# Single and paired edits in a nanobody directed at YqfC

The target is the sporulation protein YqfC from Eubacteriales.

Target sequence: MRGEPGLKKKKKEIRIKETEYKKSRAERIAEALDLPKDIVLNLPKLIFTGNRELFIENYQGIVEYSDTVIRLNTSDCLLKVTGRGLGIKNIATEEITLCGDIKSLEFS

Starting nanobody, numbered sequentially along the chain: EVQLVESGGGLVQPGGSLRLSCAASGGTFSDDIMGWFRQAPGKEREFVAAINWSSGGTAYADSVKGRFTISADNSKNTAYLQMNSLKPEDTAVYYCAKDLGSYFDDWGQGTLVTVSS

Backbone model:
Amino acid sequence: MRGEPGLKKKKKEIRIKETEYKKSRAERIAEALDLPKDIVLNLPKLIFTGNRELFIENYQGIVEYSDTVIRLNTSDCLLKVTGRGLGIKNIATEEITLCGDIKSLEFS
Amino acid sequence: EVQLVESGGGLVQPGGSLRLSCAASGGTFSDDIMGWFRQAPGKEREFVAAINWSSGGTAYADSVKGRFTISADNSKNTAYLQMNSLKPEDTAVYYCAKDLGSYFDDWGQGTLVTVSS
Repeated sequence: MRGEPGLKKKKKEIRIKETEYKKSRAERIAEALDLPKDIVLNLPKLIFTGNRELFIENYQGIVEYSDTVIRLNTSDCLLKVTGRGLGIKNIATEEITLCGDIKSLEFS
Repeated sequence: EVQLVESGGGLVQPGGSLRLSCAASGGTFSDDIMGWFRQAPGKEREFVAAINWSSGGTAYADSVKGRFTISADNSKNTAYLQMNSLKPEDTAVYYCAKDLGSYFDDWGQGTLVTVSS
């Protein structure tokens, strides 16, 4: 029972959420939990390294793959990456790293 | 140096299953991402599935997710594609490839899968 005093009071609409921010301050989560990915749970997080690598967390699957177009599903939208020499540098359970000469990214 | 040979294709009825193999010779899979592709007559080659050989991480095309499973057996230097709930649309020549981190053009002959009633 320890570790969450008042946790439930601060979360009126929060929605919130969970595992990783569980530090106590549930309090701060309560208030901060205003928006974090808790309300937008599972949204893809995209990190570009220049125009040559794109790291994506929370993707759900590959819709299309070629050296010029890679399309990925996410909980929110389709990601369309266009470029030249595109490839997959790494994959893990919910993470994928694309590589190549990336020219554009579209959300649909 | 590493050479890949696909096998396991054949004729199967809709709803059936097949397991394809991609055997390596002349070396082992490195830290590369290995993948399966397919090409139906008159269509462009399309991605099917990939596995990170060392970590076991996998990725699938949406059209096969839930039906196909890619795996690897390090003791046999072989990767597998288990295909379940096959549909006529899965009819194609299937190819394996060993380095999805870069583009390559040297495709083998592949293994033919025909799904037909």

All structures and binding changes reported here come from computational prediction rather than measurement.

## Gly57Thr and Leu100Tyr

In this candidate, the predicted interaction with the target is weakened. In the parent, CDR2 residue Gly57 grazes target Ile91 and Ala92, while the backbone of CDR3 residue Leu100 hydrogen-bonds to target Tyr65 and Ile88. Either larger side chain might crowd the interface, but the candidate cannot be placed reliably and the two effects are inseparable. The starting design remains the parent.

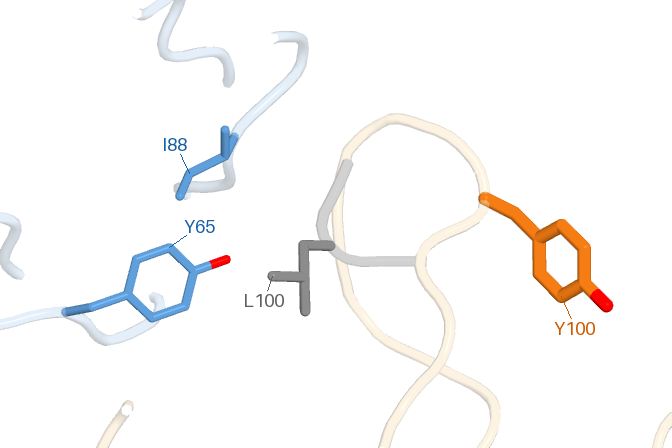
Leu100Tyr overlaid on the parent's pose near target Tyr65 and Ile88, with the old side chain gray, the new one orange and target residues blue. In every panel, a dashed line is a polar contact in that particular model; only those that persist from model to model count as bonds in the text.

## Gly101Glu

This edit probably makes no real difference to predicted affinity. CDR3 residue Gly101 shares a backbone hydrogen bond with target Ile88. Glutamate gives this up and lies against target Lys89 and Cys99, while binder Asp62 adds contact with target Asn73. The gains and the loss may cancel, and the edit is not retained.

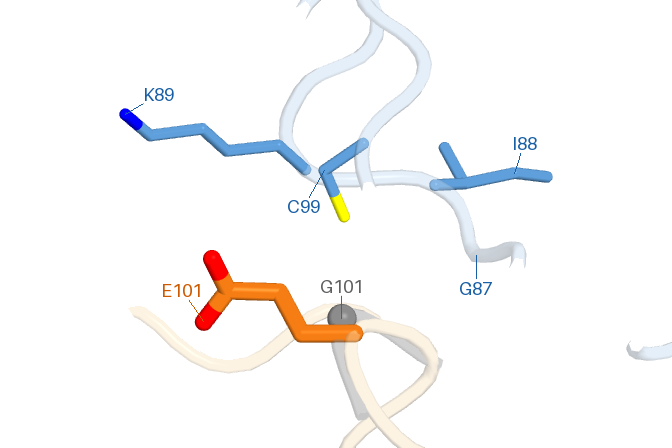
Gly101Glu with target Gly87, Ile88, Lys89 and Cys99.

## Ser102Gly

Ser102Gly is a predicted gain for binding. The CDR3 serine has no persistent partner, whereas glycine takes over the backbone bonding to target Ile88 from binder Leu100 and Gly101. Leu100 also releases target Tyr65. Binder Tyr103 now reaches target Gly87 and hydrogen-bonds to the backbone of target Gly85, and binder Ser55 bonds to that of target Ile91. Glycine's small size and conformational freedom plausibly let the loop settle in a better register. This candidate becomes the parent.

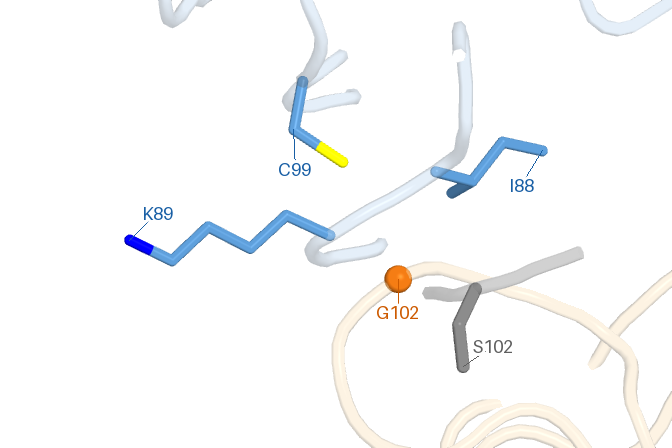
Ser102Gly, with the earlier binder overlaid on the new pose, beside target Ile88, Lys89 and Cys99.

## Asn52Asp and Gly102His

With these two edits, predicted binding deteriorates sharply. In the parent, CDR2 residue Asn52 hydrogen-bonds to target Asn90, and Gly102 to the backbone of target Ile88. Aspartate replaces a hydrogen-bond donor with a negative charge, and histidine adds a ring where there was no side chain. No dependable pose emerges, and either edit could be responsible. Both are discarded.

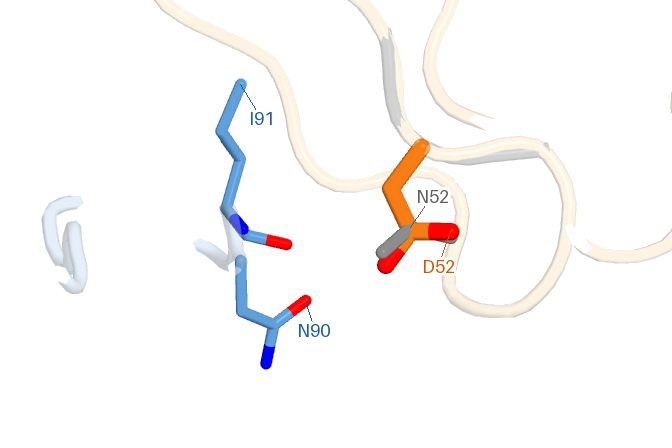
Asn52Asp overlaid on the parent's pose near target Asn90 and Ile91.

## Thr58Tyr and Gly102Pro

This candidate is predicted to bind far less strongly than the parent. CDR2 residue Thr58 only skims target Tyr59, Ile91 and Ala92, and tyrosine is much bulkier. Proline restricts the backbone and lacks an amide hydrogen, so it could disrupt the bond from binder position 102 to target Ile88. The complex is too uncertain to apportion the loss, and the parent stands.

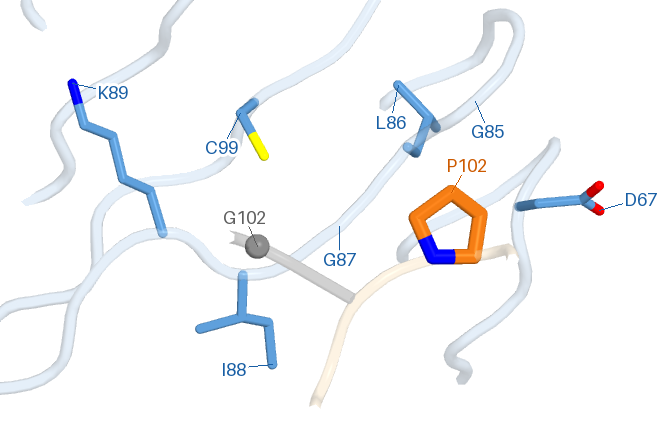
Gly102Pro overlaid on the parent's pose near target Asp67, Gly85 to Lys89, and Cys99.

## Tyr103His

In the Tyr103His candidate, the modelled interaction is strengthened. The CDR3 tyrosine lies across target Gly85, Gly87 and Cys99 and hydrogen-bonds to the Gly85 backbone. Histidine keeps only the contact with Gly85, so the contacts alone do not explain the gain. A smaller polar ring may sit more easily against this target loop. The edit is carried forward.

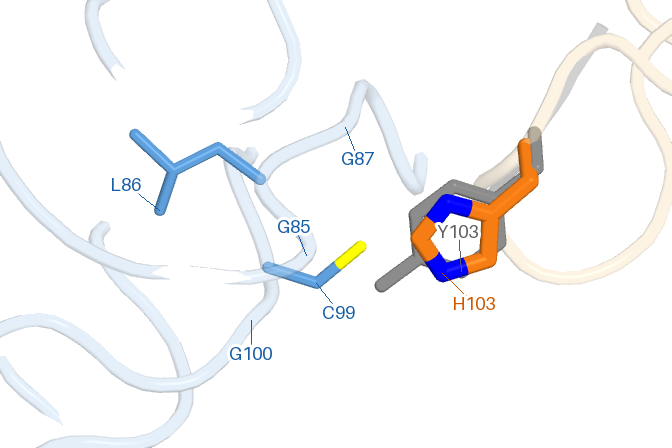
Tyr103His with target Gly85, Leu86, Gly87, Cys99 and Gly100.

## Phe104Leu

The likely result of this edit is a large loss in predicted affinity. Both side chains at this CDR3 position touch target Tyr65, but with leucine the loop shifts. Backbone bonding to target Ile88 reverts from binder Gly102 to Leu100 and Gly101, and binder His103 leaves target Gly85, although binder Ile33 gains contact with target Lys89. The aromatic ring seems to hold CDR3 in its favored register, and phenylalanine is kept.

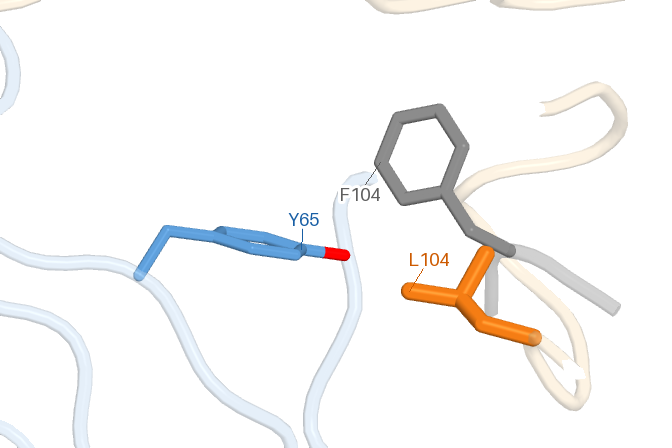
Phe104Leu, with the earlier binder overlaid on the new pose, beside target Tyr65.

## Trp53Phe and Ser55Thr

This CDR2 pair counts as a predicted improvement in binding. Neither aromatic residue at position 53 makes lasting contact with the target, and threonine preserves the hydrogen bond from position 55 to the backbone of target Ile91. The contacts therefore offer no explanation. The branched threonine or the smaller ring might steady the loop, but neither can be credited alone. Both edits enter the parent.

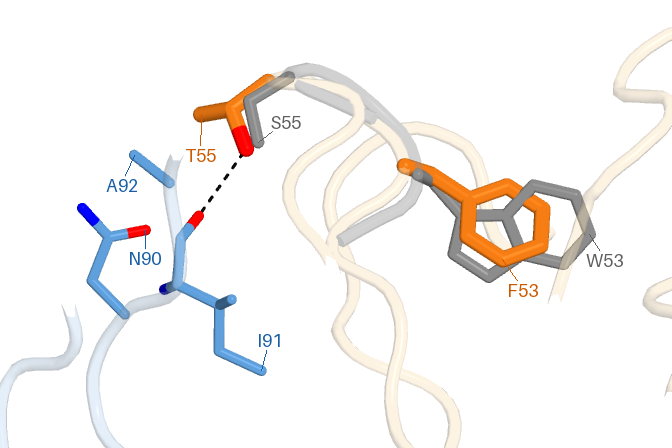
Ser55Thr and Trp53Phe with target Asn90, Ile91 and Ala92.

## His103Ile

For His103Ile, predicted binding falls off steeply. In the current parent, His103 both rests against target Gly85 and hydrogen-bonds to its backbone, whereas isoleucine has no stable partner. A branched aliphatic side chain offers neither a flat face nor a polar group, which probably makes it a poor match for exposed backbone. Histidine stays.

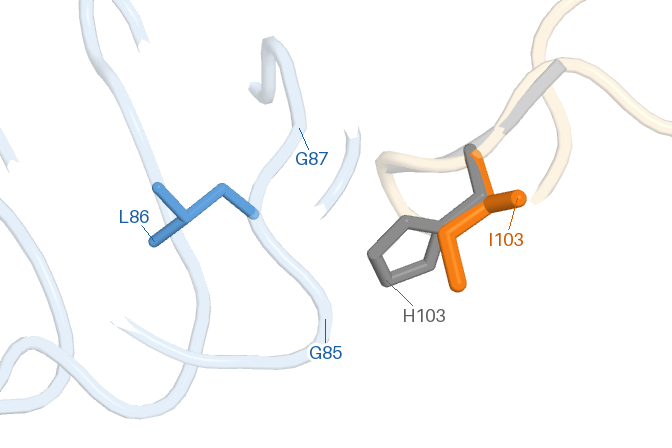
His103Ile with target Gly85, Leu86 and Gly87.

## Gly102Leu

The Gly102Leu candidate is expected to bind much more weakly than the parent. The backbone bond to target Ile88 disappears, leucine merely brushes target Gly85, Leu86 and Gly87, and binder His103 no longer rests against Gly85. Together with the gain on removing serine, this suggests that a side chain here hinders close approach to the target strand. The edit is rejected.

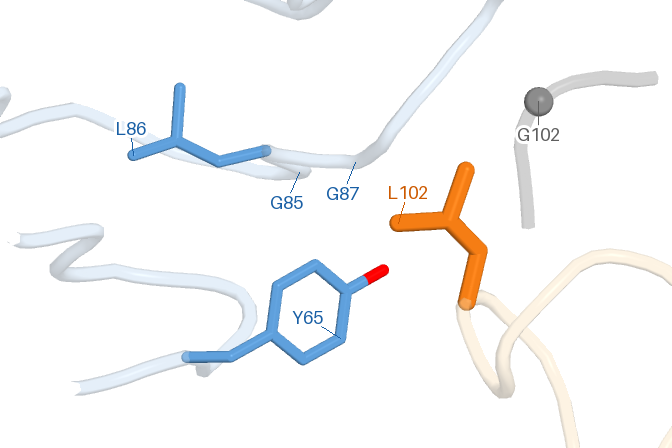
Gly102Leu, with the earlier binder overlaid on the new pose, beside target Tyr65, Gly85, Leu86 and Gly87.

## His103Ser and Phe104Val

In this candidate, the computed interaction is weakened. Serine loses the hold on target Gly85, and valine the contact with target Tyr65, plausibly because both are too short. Backbone bonding to target Ile88 passes from binder Gly102 to Leu100, and binder Ile33 and Leu100 also come to lie against Ile88. These new contacts may partly compensate, though the share of each edit is unknown. Neither is retained.

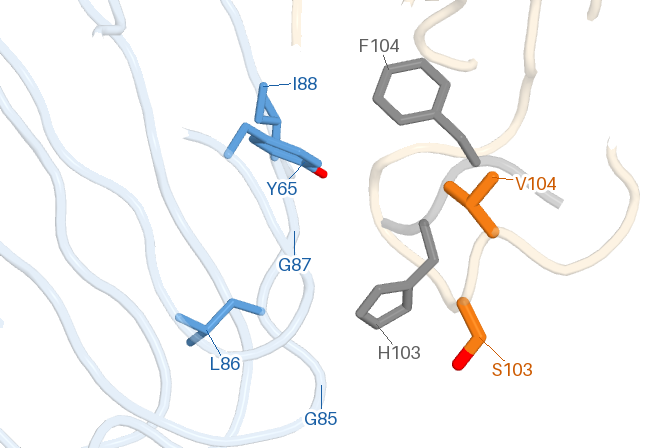
His103Ser and Phe104Val with target Tyr65 and Gly85 to Ile88.

## Ile33Ser

This edit probably brings a large drop in predicted affinity. Ile33, in CDR1, sits against target Asn90 and Ile91, and with serine no credible pose is obtained. A small polar side chain presumably cannot replace the nonpolar surface that covers this part of the strand. The parent is unchanged.

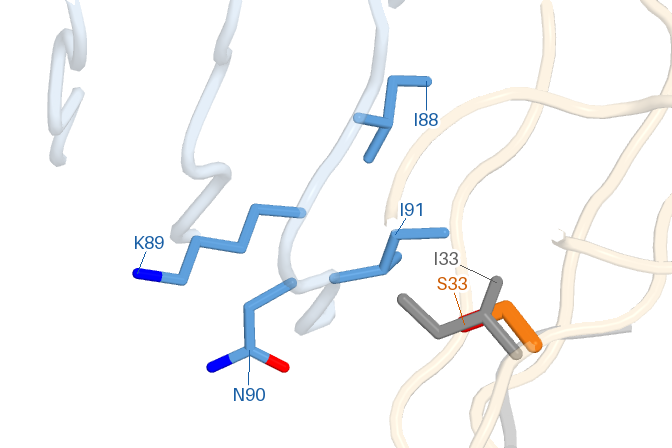
Ile33Ser with target Ile88, Lys89, Asn90 and Ile91.

## Asp99Tyr

Asp99Tyr is a major setback for predicted binding. The CDR3 aspartate has only marginal contact with target Ile88, yet the candidate yields no reliable complex. So light a contact does not explain the loss. Tyrosine may crowd the target strand, or aspartate may support the shape of the loop. The edit is dropped.

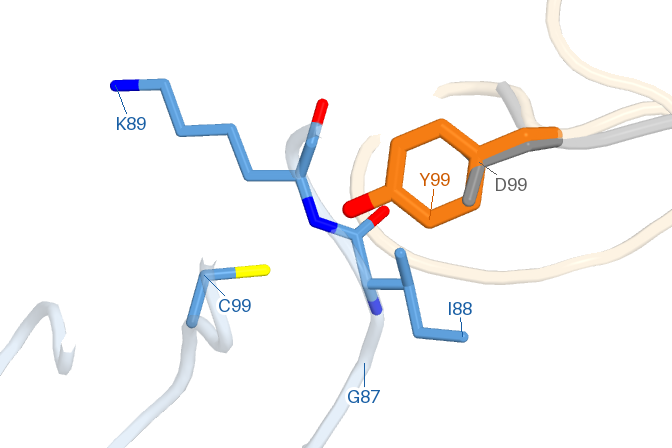
Asp99Tyr overlaid on the parent's pose near target Gly87, Ile88, Lys89 and Cys99.

## Thr58Ala

For Thr58Ala, predicted binding remains about the same. The CDR2 threonine lightly contacts target Tyr59, Ile91 and Ala92, and alanine still skims the first two. The threonine hydroxyl and methyl groups thus appear to contribute little. With no clear advantage, the edit is not carried forward.

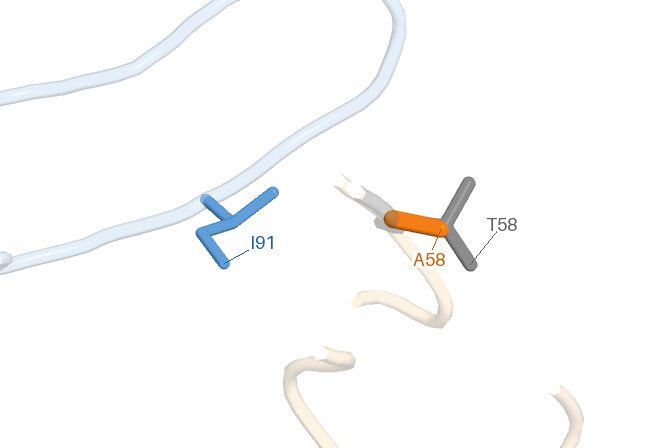
Thr58Ala with target Ile91.

## Ala50Ser

This candidate is predicted to bind far less strongly than the parent. Ala50, in CDR2, just reaches target Ile91, and the serine candidate cannot be positioned with confidence. A hydroxyl enclosed beside a nonpolar side chain may lose its water without finding another partner, although the slight original contact leaves this explanation tentative. Alanine is kept.

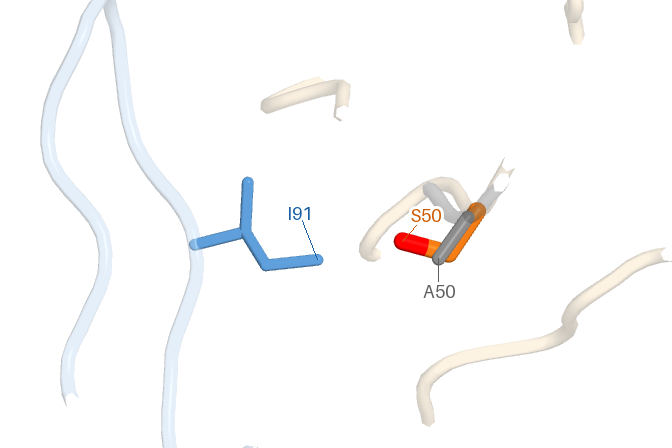
Ala50Ser overlaid on the parent's pose near target Ile91.

## Asn52Lys and His103Tyr

With this pair, the modelled interaction is weakened. Lysine keeps the hydrogen bond to target Asn90 and lies along that residue, but loses asparagine's contact with target Ile91. Tyrosine keeps the bond to target Gly85 and spreads over target Leu86, Gly87 and Cys99. Broader contact again brings no advantage, consistent with the earlier preference for histidine, but the effect of lysine is not isolated. Both edits are rejected.

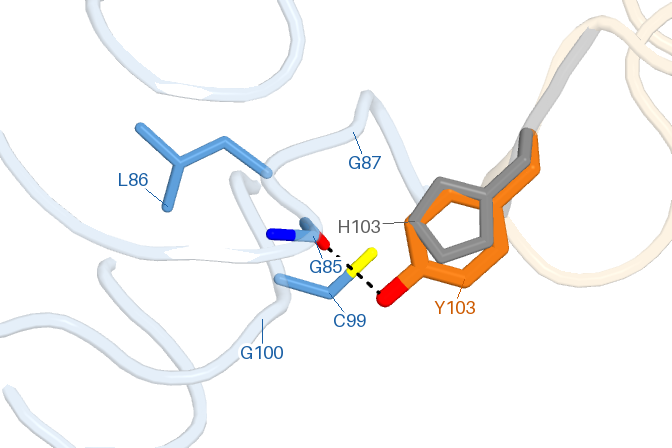
His103Tyr with target Gly85, Leu86, Gly87, Cys99 and Gly100.

## The resulting design

The best design carries Trp53Phe, Ser55Thr, Ser102Gly and Tyr103His. It is predicted to bind far better than the starting nanobody, with moderate confidence in the modelled interface.

Final sequence: EVQLVESGGGLVQPGGSLRLSCAASGGTFSDDIMGWFRQAPGKEREFVAAINFSTGGTAYADSVKGRFTISADNSKNTAYLQMNSLKPEDTAVYYCAKDLGGHFDDWGQGTLVTVSS

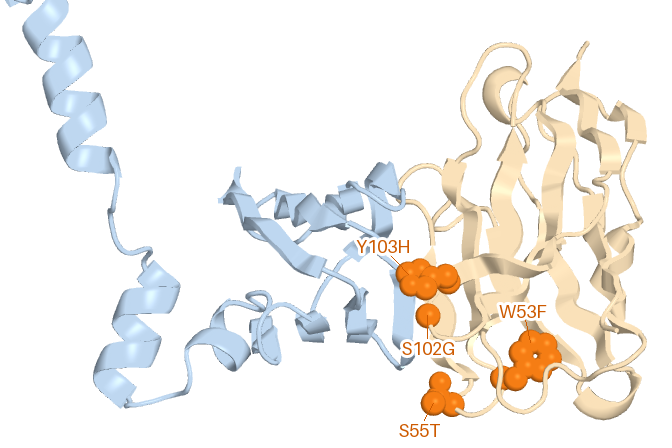
The final complex, with the target pale blue, the binder pale orange and side chains that differ from the start as orange spheres.

## What YqfC asks of a binder

The predictions favor a binder that follows the target's backbone from Gly85 to Ile91. In CDR3, they favor glycine at position 102 to bond with target Ile88, a compact polar ring at 103 against target Gly85, and phenylalanine at 104 against target Tyr65. Around target Asn90 and Ile91, the preferred binder has nonpolar Ile33, small nonpolar Ala50, and hydrogen-bonding side chains at 52 and 55. Phe53 and Thr55 are supported only as a pair, and position 58 accepts threonine or alanine.

The framework supplies the rest of the modelled interface, although no edit tests it. Binder Phe37 and Phe47 meet target Tyr65, with Phe47 also covering target Ile62. Binder Tyr60 and Asp62 pair with the backbone of target Ile62, while binder Asp62 and Lys65 hydrogen-bond to target Asn73 and the backbone of target Gln60, respectively.

The predictions disfavor side chains at binder position 102, aliphatic replacements for the rings at 103 and 104, serine at 33 or 50, and tyrosine at 99. Extra contacts are not in themselves favored, particularly when they come with CDR3 slipping out of the register that joins binder Gly102 to target Ile88.